The target is a bacterial HTH marR-type domain-containing protein.

Target sequence: MLQDAQDFLALWKDLINRVVFLEKRYVFCYEDLRLHPSELHVLLAIHNEPEANATRLAARLGVTKGAVSQALKRLEGKGVIIKSVDPSQKNEVTVLFTTVGRRAVESFLTQRSVARQRFHKHLSSLSETEKETLRRFLEEATSFLPLGK

Starting binder: GLKEIVRKAIDQLLYMLRSLKQSEDIKDAIEFVEGLKENLDNMDDEGVDQVAKDLKFLGYVFVEGELEDYSDYDKFESYIFEYEEKAAQ

Predicted structure:
């Protein structure tokens, strides 16, 4: 019966629209900071690497050190990080959070953690058979996208 | 070829950066991207691939979210997708 397929397509479209919104238009606000999703991704890379320098961040992000340097200048201008240069280590740029920057990232992570816990709770309520069906659906999910692959 | 697609992505990114309210970080980003354009013809395939990655990243950091009309950004993304599709073949 086509009604079930139509219901699932509506849910799928709603999910995709939410992902697009979160990745392109959502602005995380913390006090006076306005942080776009791409800026948050860079800040999370810094957060996950306590002694981050531009070289390690570049490798983690899959870009050149020059490109990371441009992004760090912008984030420093927003007051979320500070940079220091260590002349004893070939002038490596070490990146540190400001107090407000650290709190902003921690607040964002708390918000994400709530969503992650909801996901785990729902998943835990499923039988092993239901999880297997869902897993196979998700593994095929990219074939439902118009990406040409 | 692949360099021509990346050149189109560079030109579109520069257009968008130049249309934003200018600040020191935007001016520095423009200079960096202009340097990528100047060096593009001398790069091997790995270098061109790295430029495409840098462009995608800088577009996200500097431009995404700053535009009210996404059509210019969608055009930029389409060049990046075209590159990625052809490079994977």
């Amino acid at each position: 019966m086509l009604q079930d397929a139509q219901d699932f397509l509506a849910l799928w479209k709603d999910l995709i629209n939410r992902v697009v919104f979160l990745e392109k238009r959502y602005v995380f606000c913390y006090e006076d900071l306005r942080l776009h999703p791409s800026e948050l991704h860079v800040l999370l890379a810094i957060h996950n690497e306590p002694e981050a320098n531009a070289t390690r961040l570049a490798a983690r992000l899959g870009v050149t050190k020059g490109a990371v340097s441009q992004a760090l200048k912008r984030l420093e201008g927003k007051g979320v990080i500070i940079k220091s240069v260590d002349p004893s280590q070939k002038n490596e740029v070490t990146v540190l959070f400001t107090t407000v920057g650290r709190r902003a990232v921690e607040s964002f992570l708390t918000q994400r953690s709530v969503a992650r816990q909801r996901f785990h709770k729902h998943l835990s309520s499923l039988s092993e058979t239901e999880k297997e069906t869902l897993r196979r659906f998700l593994e095929e999910a990219t074939s439902f996208l118009p990406l040409g692959k | 070829g692949l360099k021509e697609i990346v050149r189109k992505a560079i030109d579109q990114l520069l257009y968008m950066l130049r249309s934003l309210k200018q600040s020191e970080d935007i001016k520095d980003a423009i200079e960096f991207v202009e340097g990528l354009k100047e060096n593009l013809d001398n790069m091997d395939d790995e270098g061109v691939d790295q430029v495409a990655k840098d462009l995608k990243f800088l577009g996200y950091v500097f431009v995404e979210g700053e535009l009210e009309d996404y059509s210019d950004y969608d055009k930029f993304e389409s060049y990046i997708f075209e590159y990625e599709e052809k490079a994977a073949q």

All structures and binding outcomes here come from computer prediction, not from experiment.

## Mutant 1: K53Y+D54W+L58Y+E66L

K53Y+D54W+L58Y+E66L is strongly disfavored by the calculation. In the starting binder, D54 on helix 3 hydrogen-bonds to the target's T64, and E66 forms a salt bridge with the target's R74. Both interactions go, and the binder shifts to a different pose, with Y53 reaching the target's H41, W54 bonding to the G62 backbone and Y58 taking over T64. The new aromatics may be too bulky for the original fit, though no single mutation can be blamed.

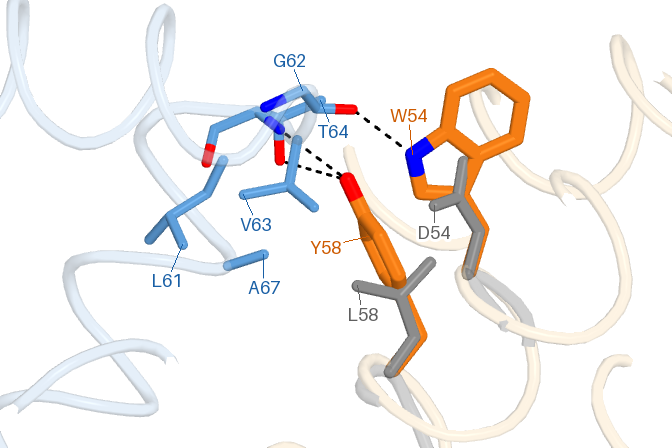
D54W and L58Y near target L61, G62, V63, T64 and A67, with the old binder laid onto the new pose (old side chains gray, new ones orange, target residues blue). Only one of the repeated predictions is pictured each time, with dashes for its possible hydrogen bonds; the text goes by what most predictions agree on, which may be fewer bonds.

## Mutant 2: E68D

E68D leaves computed binding about where it was. Neither acid makes a lasting contact with the target from this binder loop, so the starting design remains the current lead.

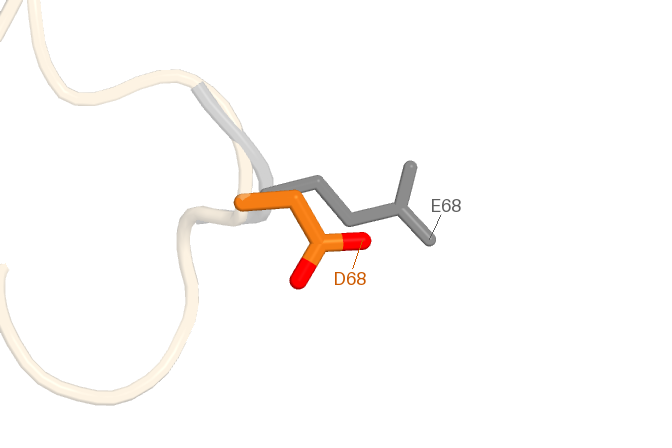
E68D, with no target residue near enough to draw.

## Mutant 3: K53N+L58N+F62T+E64Q

With K53N+L58N+F62T+E64Q, predicted affinity is far lower. The binder's L58 and F62 normally rest against the target's A67, Q70 and R74, which their small polar replacements hardly reach. Q64 adds hydrogen bonds to the target's S38 and the backbone of E23 and K24, while the binder's Q50 loses its bond to G62. The new polar contacts probably cannot make up for the lost nonpolar packing.

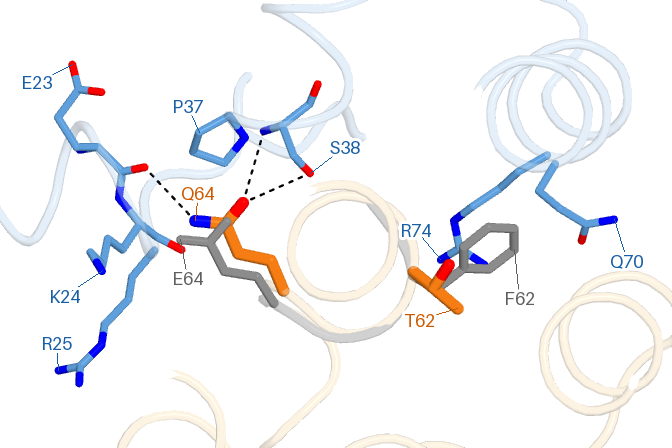
E64Q and F62T with target E23, K24, R25, P37, S38, Q70 and R74.

## Mutant 4: Y60W

Computed binding goes up with Y60W. On helix 3, the tyrosine lies against the target's S38 and makes a backbone hydrogen bond with it. Tryptophan keeps both interactions and extends to P37 and H41, so its larger ring likely helps by covering more of this patch. This mutant becomes the current lead.

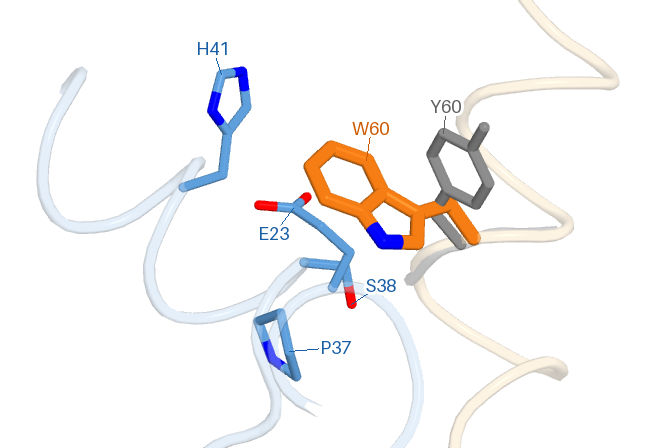
Y60W beside target E23, P37, S38 and H41.

## Mutant 5: E68D alongside W60

E68D, now in the W60 background, makes no appreciable difference to predicted affinity. The loop residue still has no stable partner on the target. The binder's W60 loses touch with P37 at no evident cost, and the current lead keeps E68.

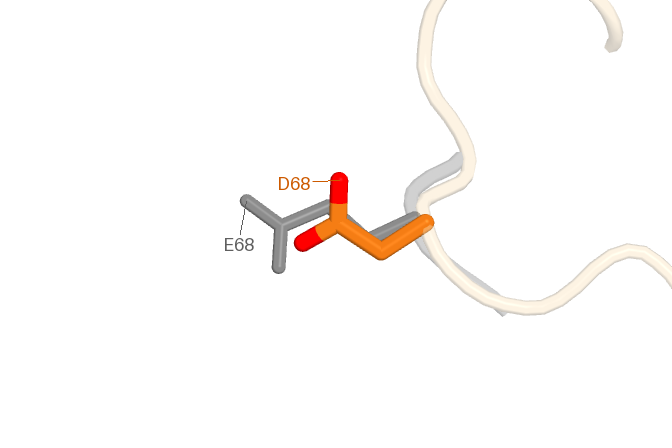
E68D in the W60 background, with no target residue within drawing range.

## Mutant 6: Y70H

The calculation is roughly indifferent to Y70H. The binder's Y70, on helix 4, leans on the target's K24 and R25. Histidine trades that packing for a hydrogen bond to R25, and the binder's E64 gains a salt bridge with K24. The exchange appears to be an even one, and Y70 stays.

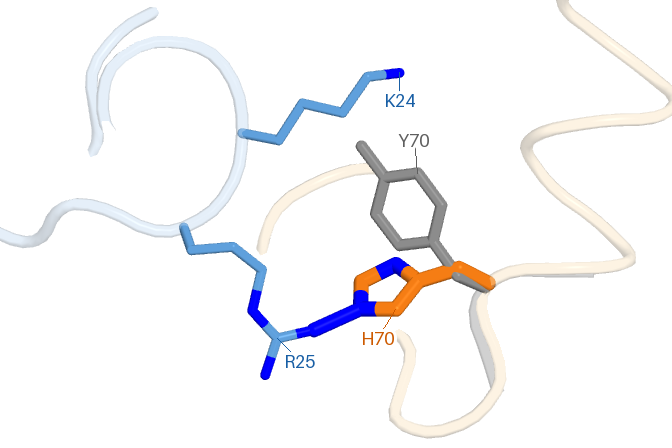
Y70H next to target K24 and R25.

## Mutant 7: A29T+F62M+E64R+F81K

Predicted affinity is higher for A29T+F62M+E64R+F81K. M62 keeps the phenylalanine's packing against the target's Q70 and R74 and adds a backbone hydrogen bond with R74. Where E64 rested only on the target's K24, R64 also lies along E23 and bonds to its backbone. T29 preserves the backbone bond with the target's Q70, and position 81 has no persistent contact before or after.

Elsewhere, the binder's E68 gains a backbone bond with the target's R25, while F32 loses Q70, W60 loses P37 and E77 loses its salt bridge with K24. The long, flexible side chains at 62 and 64 may fit the surface better, but the gain can only be credited to the set. All four mutations enter the current lead.

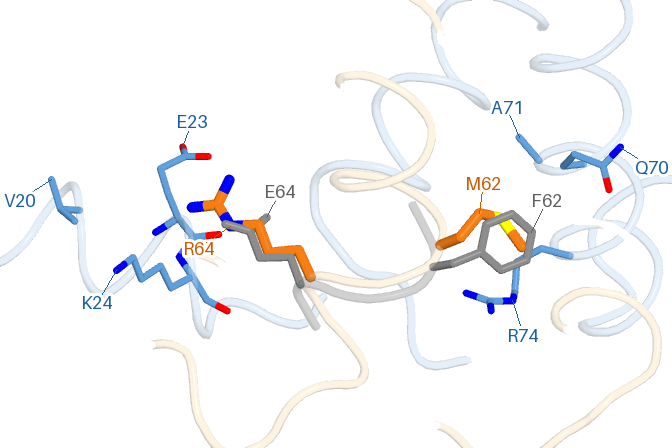
F62M and E64R among target V20, E23, K24, Q70, A71 and R74.

## Mutant 8: K53R+D54N+E66T+Y70I

Computed binding drops sharply for K53R+D54N+E66T+Y70I, and no reliable pose emerges. The mutations remove the acid facing the target's T64, the acid paired with R74 and the ring lying on K24 and R25. Disturbing these separate anchors together may be too much, but there are no dependable new contacts to check that against.

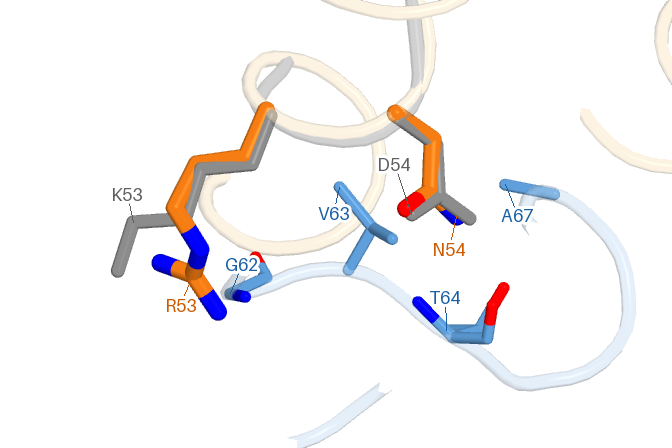
D54N and K53R, laid onto the earlier design's pose, near target G62, V63, T64 and A67.

## Mutant 9: L58F

L58F is disfavored by the calculation. Phenylalanine touches the same target residues as leucine, A67 and Q70, but other contacts suffer: the binder's T29 loses its bond with Q70, F32 comes off A67, and Y70 comes off R25. The ring seems to crowd a space that leucine fills comfortably, nudging helix 2 away from the target.

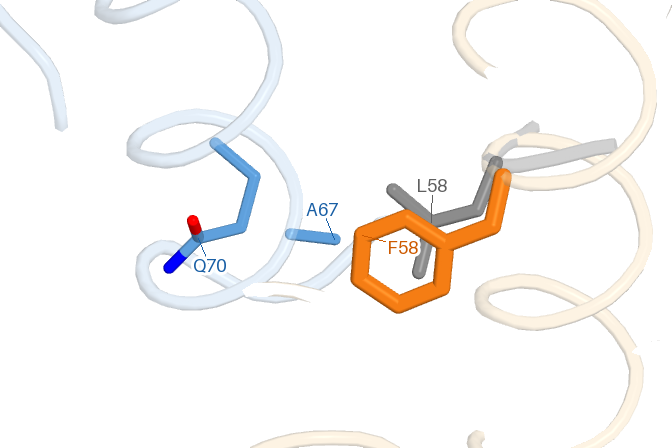
L58F against target A67 and Q70.

## Mutant 10: F57I

F57I sends computed binding far down. From helix 3, the binder's F57 reaches into a hydrophobic pocket made of the target's V42, L61, V63, A67 and A71. Isoleucine touches only L61 and V63, and the binder's M62 also slips off Q70. Being nonpolar is apparently not enough here: a shorter, branched side chain leaves much of the pocket unfilled.

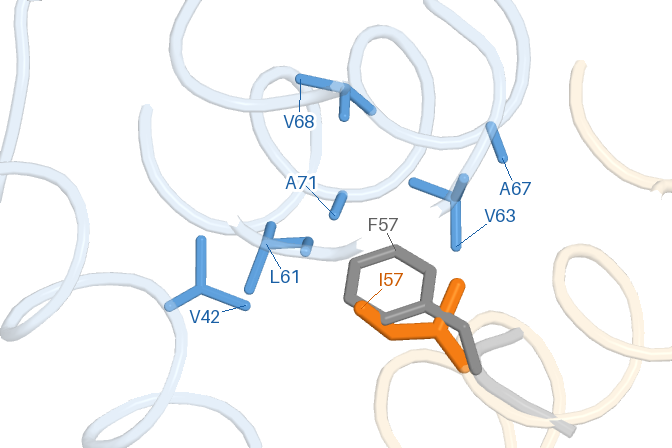
F57I in the pocket lined by target V42, L61, V63, A67, V68 and A71.

## Mutant 11: D54N

Predicted affinity is lower with D54N. Asparagine keeps the hydrogen bonds to the target's T64 and its backbone, along with the packing on T64 and A67. Farther away, the binder's E66 gains a bond to H36 and Y70 loses contact with R25.

These contacts do not readily explain the decline. One possibility is that a charged carboxylate accepts stronger hydrogen bonds than a neutral amide, especially here, near the start of a target helix, where negative charge is usually welcome.

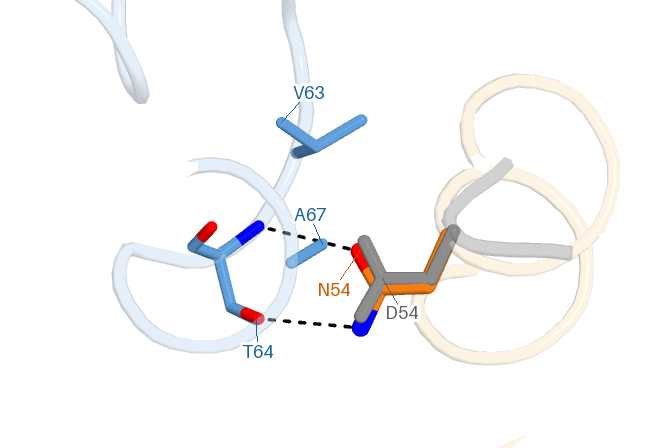
D54N facing target V63, T64 and A67.

## Mutant 12: I26Y+T29N+W60L+G65V

The calculation heavily disfavors I26Y+T29N+W60L+G65V. There are new contacts: Y26 hydrogen-bonds to the target's R74, N29 bonds to Q70, and V65 meets H36 and E39. However, L60 gives up the tryptophan's packing on S38 and H41, the binder's D25 loses its salt bridge with R74, and L58 and M62 both leave Q70. The additions plausibly displace more useful contacts, although their separate effects are unknown.

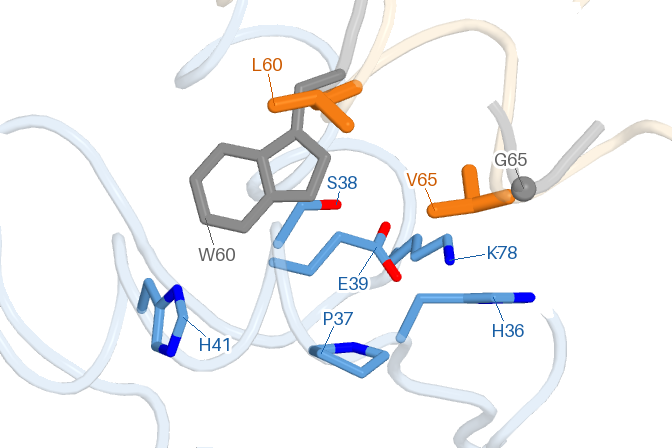
W60L and G65V with target H36, P37, S38, E39, H41 and K78.

## Mutant 13: F57M+V61E+M62Q+Y70A

F57M+V61E+M62Q+Y70A has much lower predicted affinity, and its position on the target is uncertain. In the current lead, F57 fills the pocket, V61 sits against the target's S38 and A71, M62 covers Q70 and R74, and the binder's Y70 lies on K24 and R25. Removing both rings while making the middle of helix 3 polar probably strips away much of the packing, and it may also bury an acid beside A71.

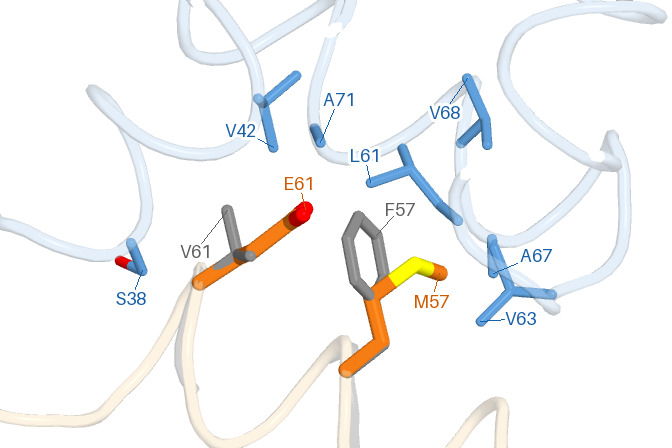
F57M and V61E, laid onto the earlier design's pose, with target S38, V42, L61, V63, A67, V68 and A71.

## Mutant 14: D25S+D54E+F57K+E66D

Computed binding falls steeply with D25S+D54E+F57K+E66D, and the binder cannot be placed with confidence. Lysine brings a charge to the position that filled the hydrophobic pocket. Of the binder's acids paired with the target's R74, D25 is removed and E66 is shortened, while the acid facing T64 grows longer. Any of these could contribute, with F57K a likely suspect given the result for F57I.

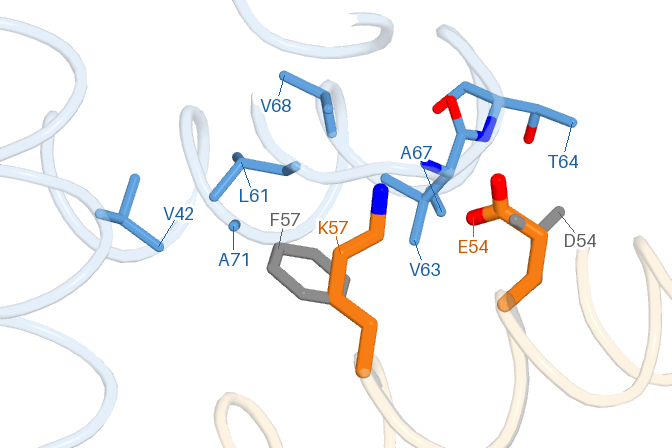
F57K and D54E, laid onto the earlier design's pose, near target V42, L61, V63, T64, A67, V68 and A71.

## Mutant 15: M62L

M62L holds predicted affinity roughly level. Leucine reproduces methionine's packing on the target's Q70 and R74 and the backbone bond with R74. The binder's F32 regains Q70, while E68 and Y70 lose hold of R25. Either nonpolar side chain seems to serve, and the current lead keeps M62.

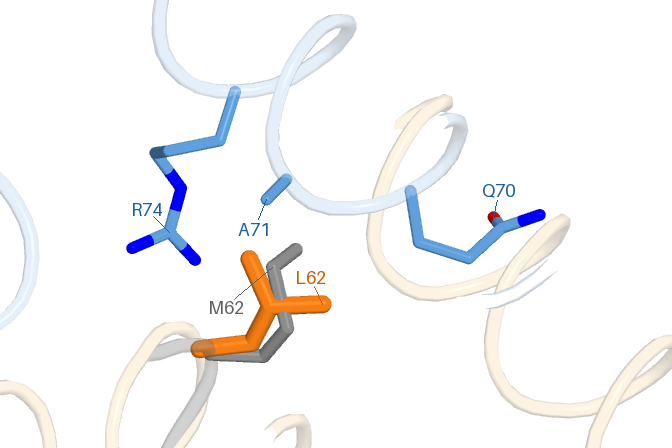
M62L beside target Q70, A71 and R74.

## Mutant 16: D74E

With D74E, computed binding is essentially unchanged. The longer acid on the binder's helix 4 still forms a salt bridge with the target's K24. The binder's E68 and Y70 lose their contacts around K24 and R25 without a clear penalty, suggesting that this edge of the interface is forgiving. The current lead keeps D74.

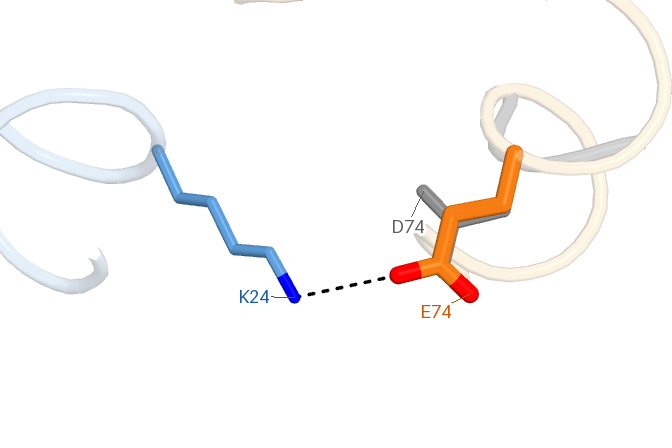
D74E with target K24.

## What this target wants

The best design overall is mutant 7, which carries A29T+Y60W+F62M+E64R+F81K. Its modelled interface is confident, and its predicted affinity is far higher than that of the starting binder.

Final binder: GLKEIVRKAIDQLLYMLRSLKQSEDIKDTIEFVEGLKENLDNMDDEGVDQVAKDLKFLGWVMVRGELEDYSDYDKFESYIKEYEEKAAQ

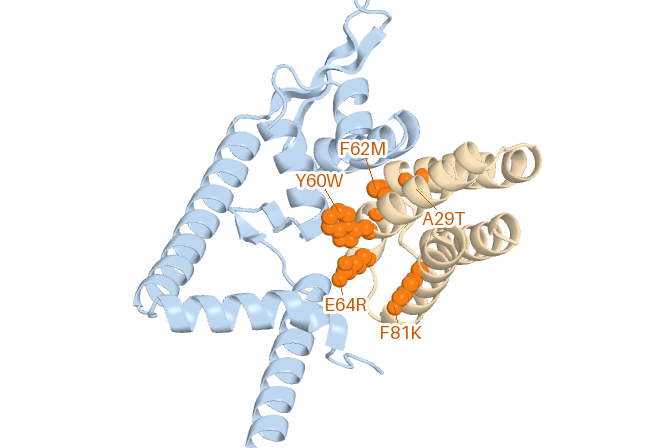
The whole final complex, with the target pale blue, the binder pale orange and the side chains that differ from the start as orange spheres.

The predictions favor an interface built on binder helix 3, with a side chain matched to each site. They prefer phenylalanine at 57 for the pocket of target V42, L61, V63, A67 and A71, tryptophan at 60 over S38 and H41, and aspartate at 54 facing T64. Leucine suits 58 better than phenylalanine, and either methionine or leucine serves at 62. V61 rests on the target's A71, though it is never varied alone.

Around this core, the best design sets acids against the target's basic residues: binder D25 and E66 with R74, D28 with K73, and D74 with K24. Its R64 lies along the target's E23 and K24. The edges allow some freedom, with either acid tolerated at binder positions 68 and 74, and histidine tolerated at 70.

The calculation argues against shrinking F57, enlarging L58 or neutralizing D54. It also disfavors the combinations that put polar residues into the nonpolar face of helix 3 or break salt bridges to the target's R74, even when they add hydrogen bonds elsewhere.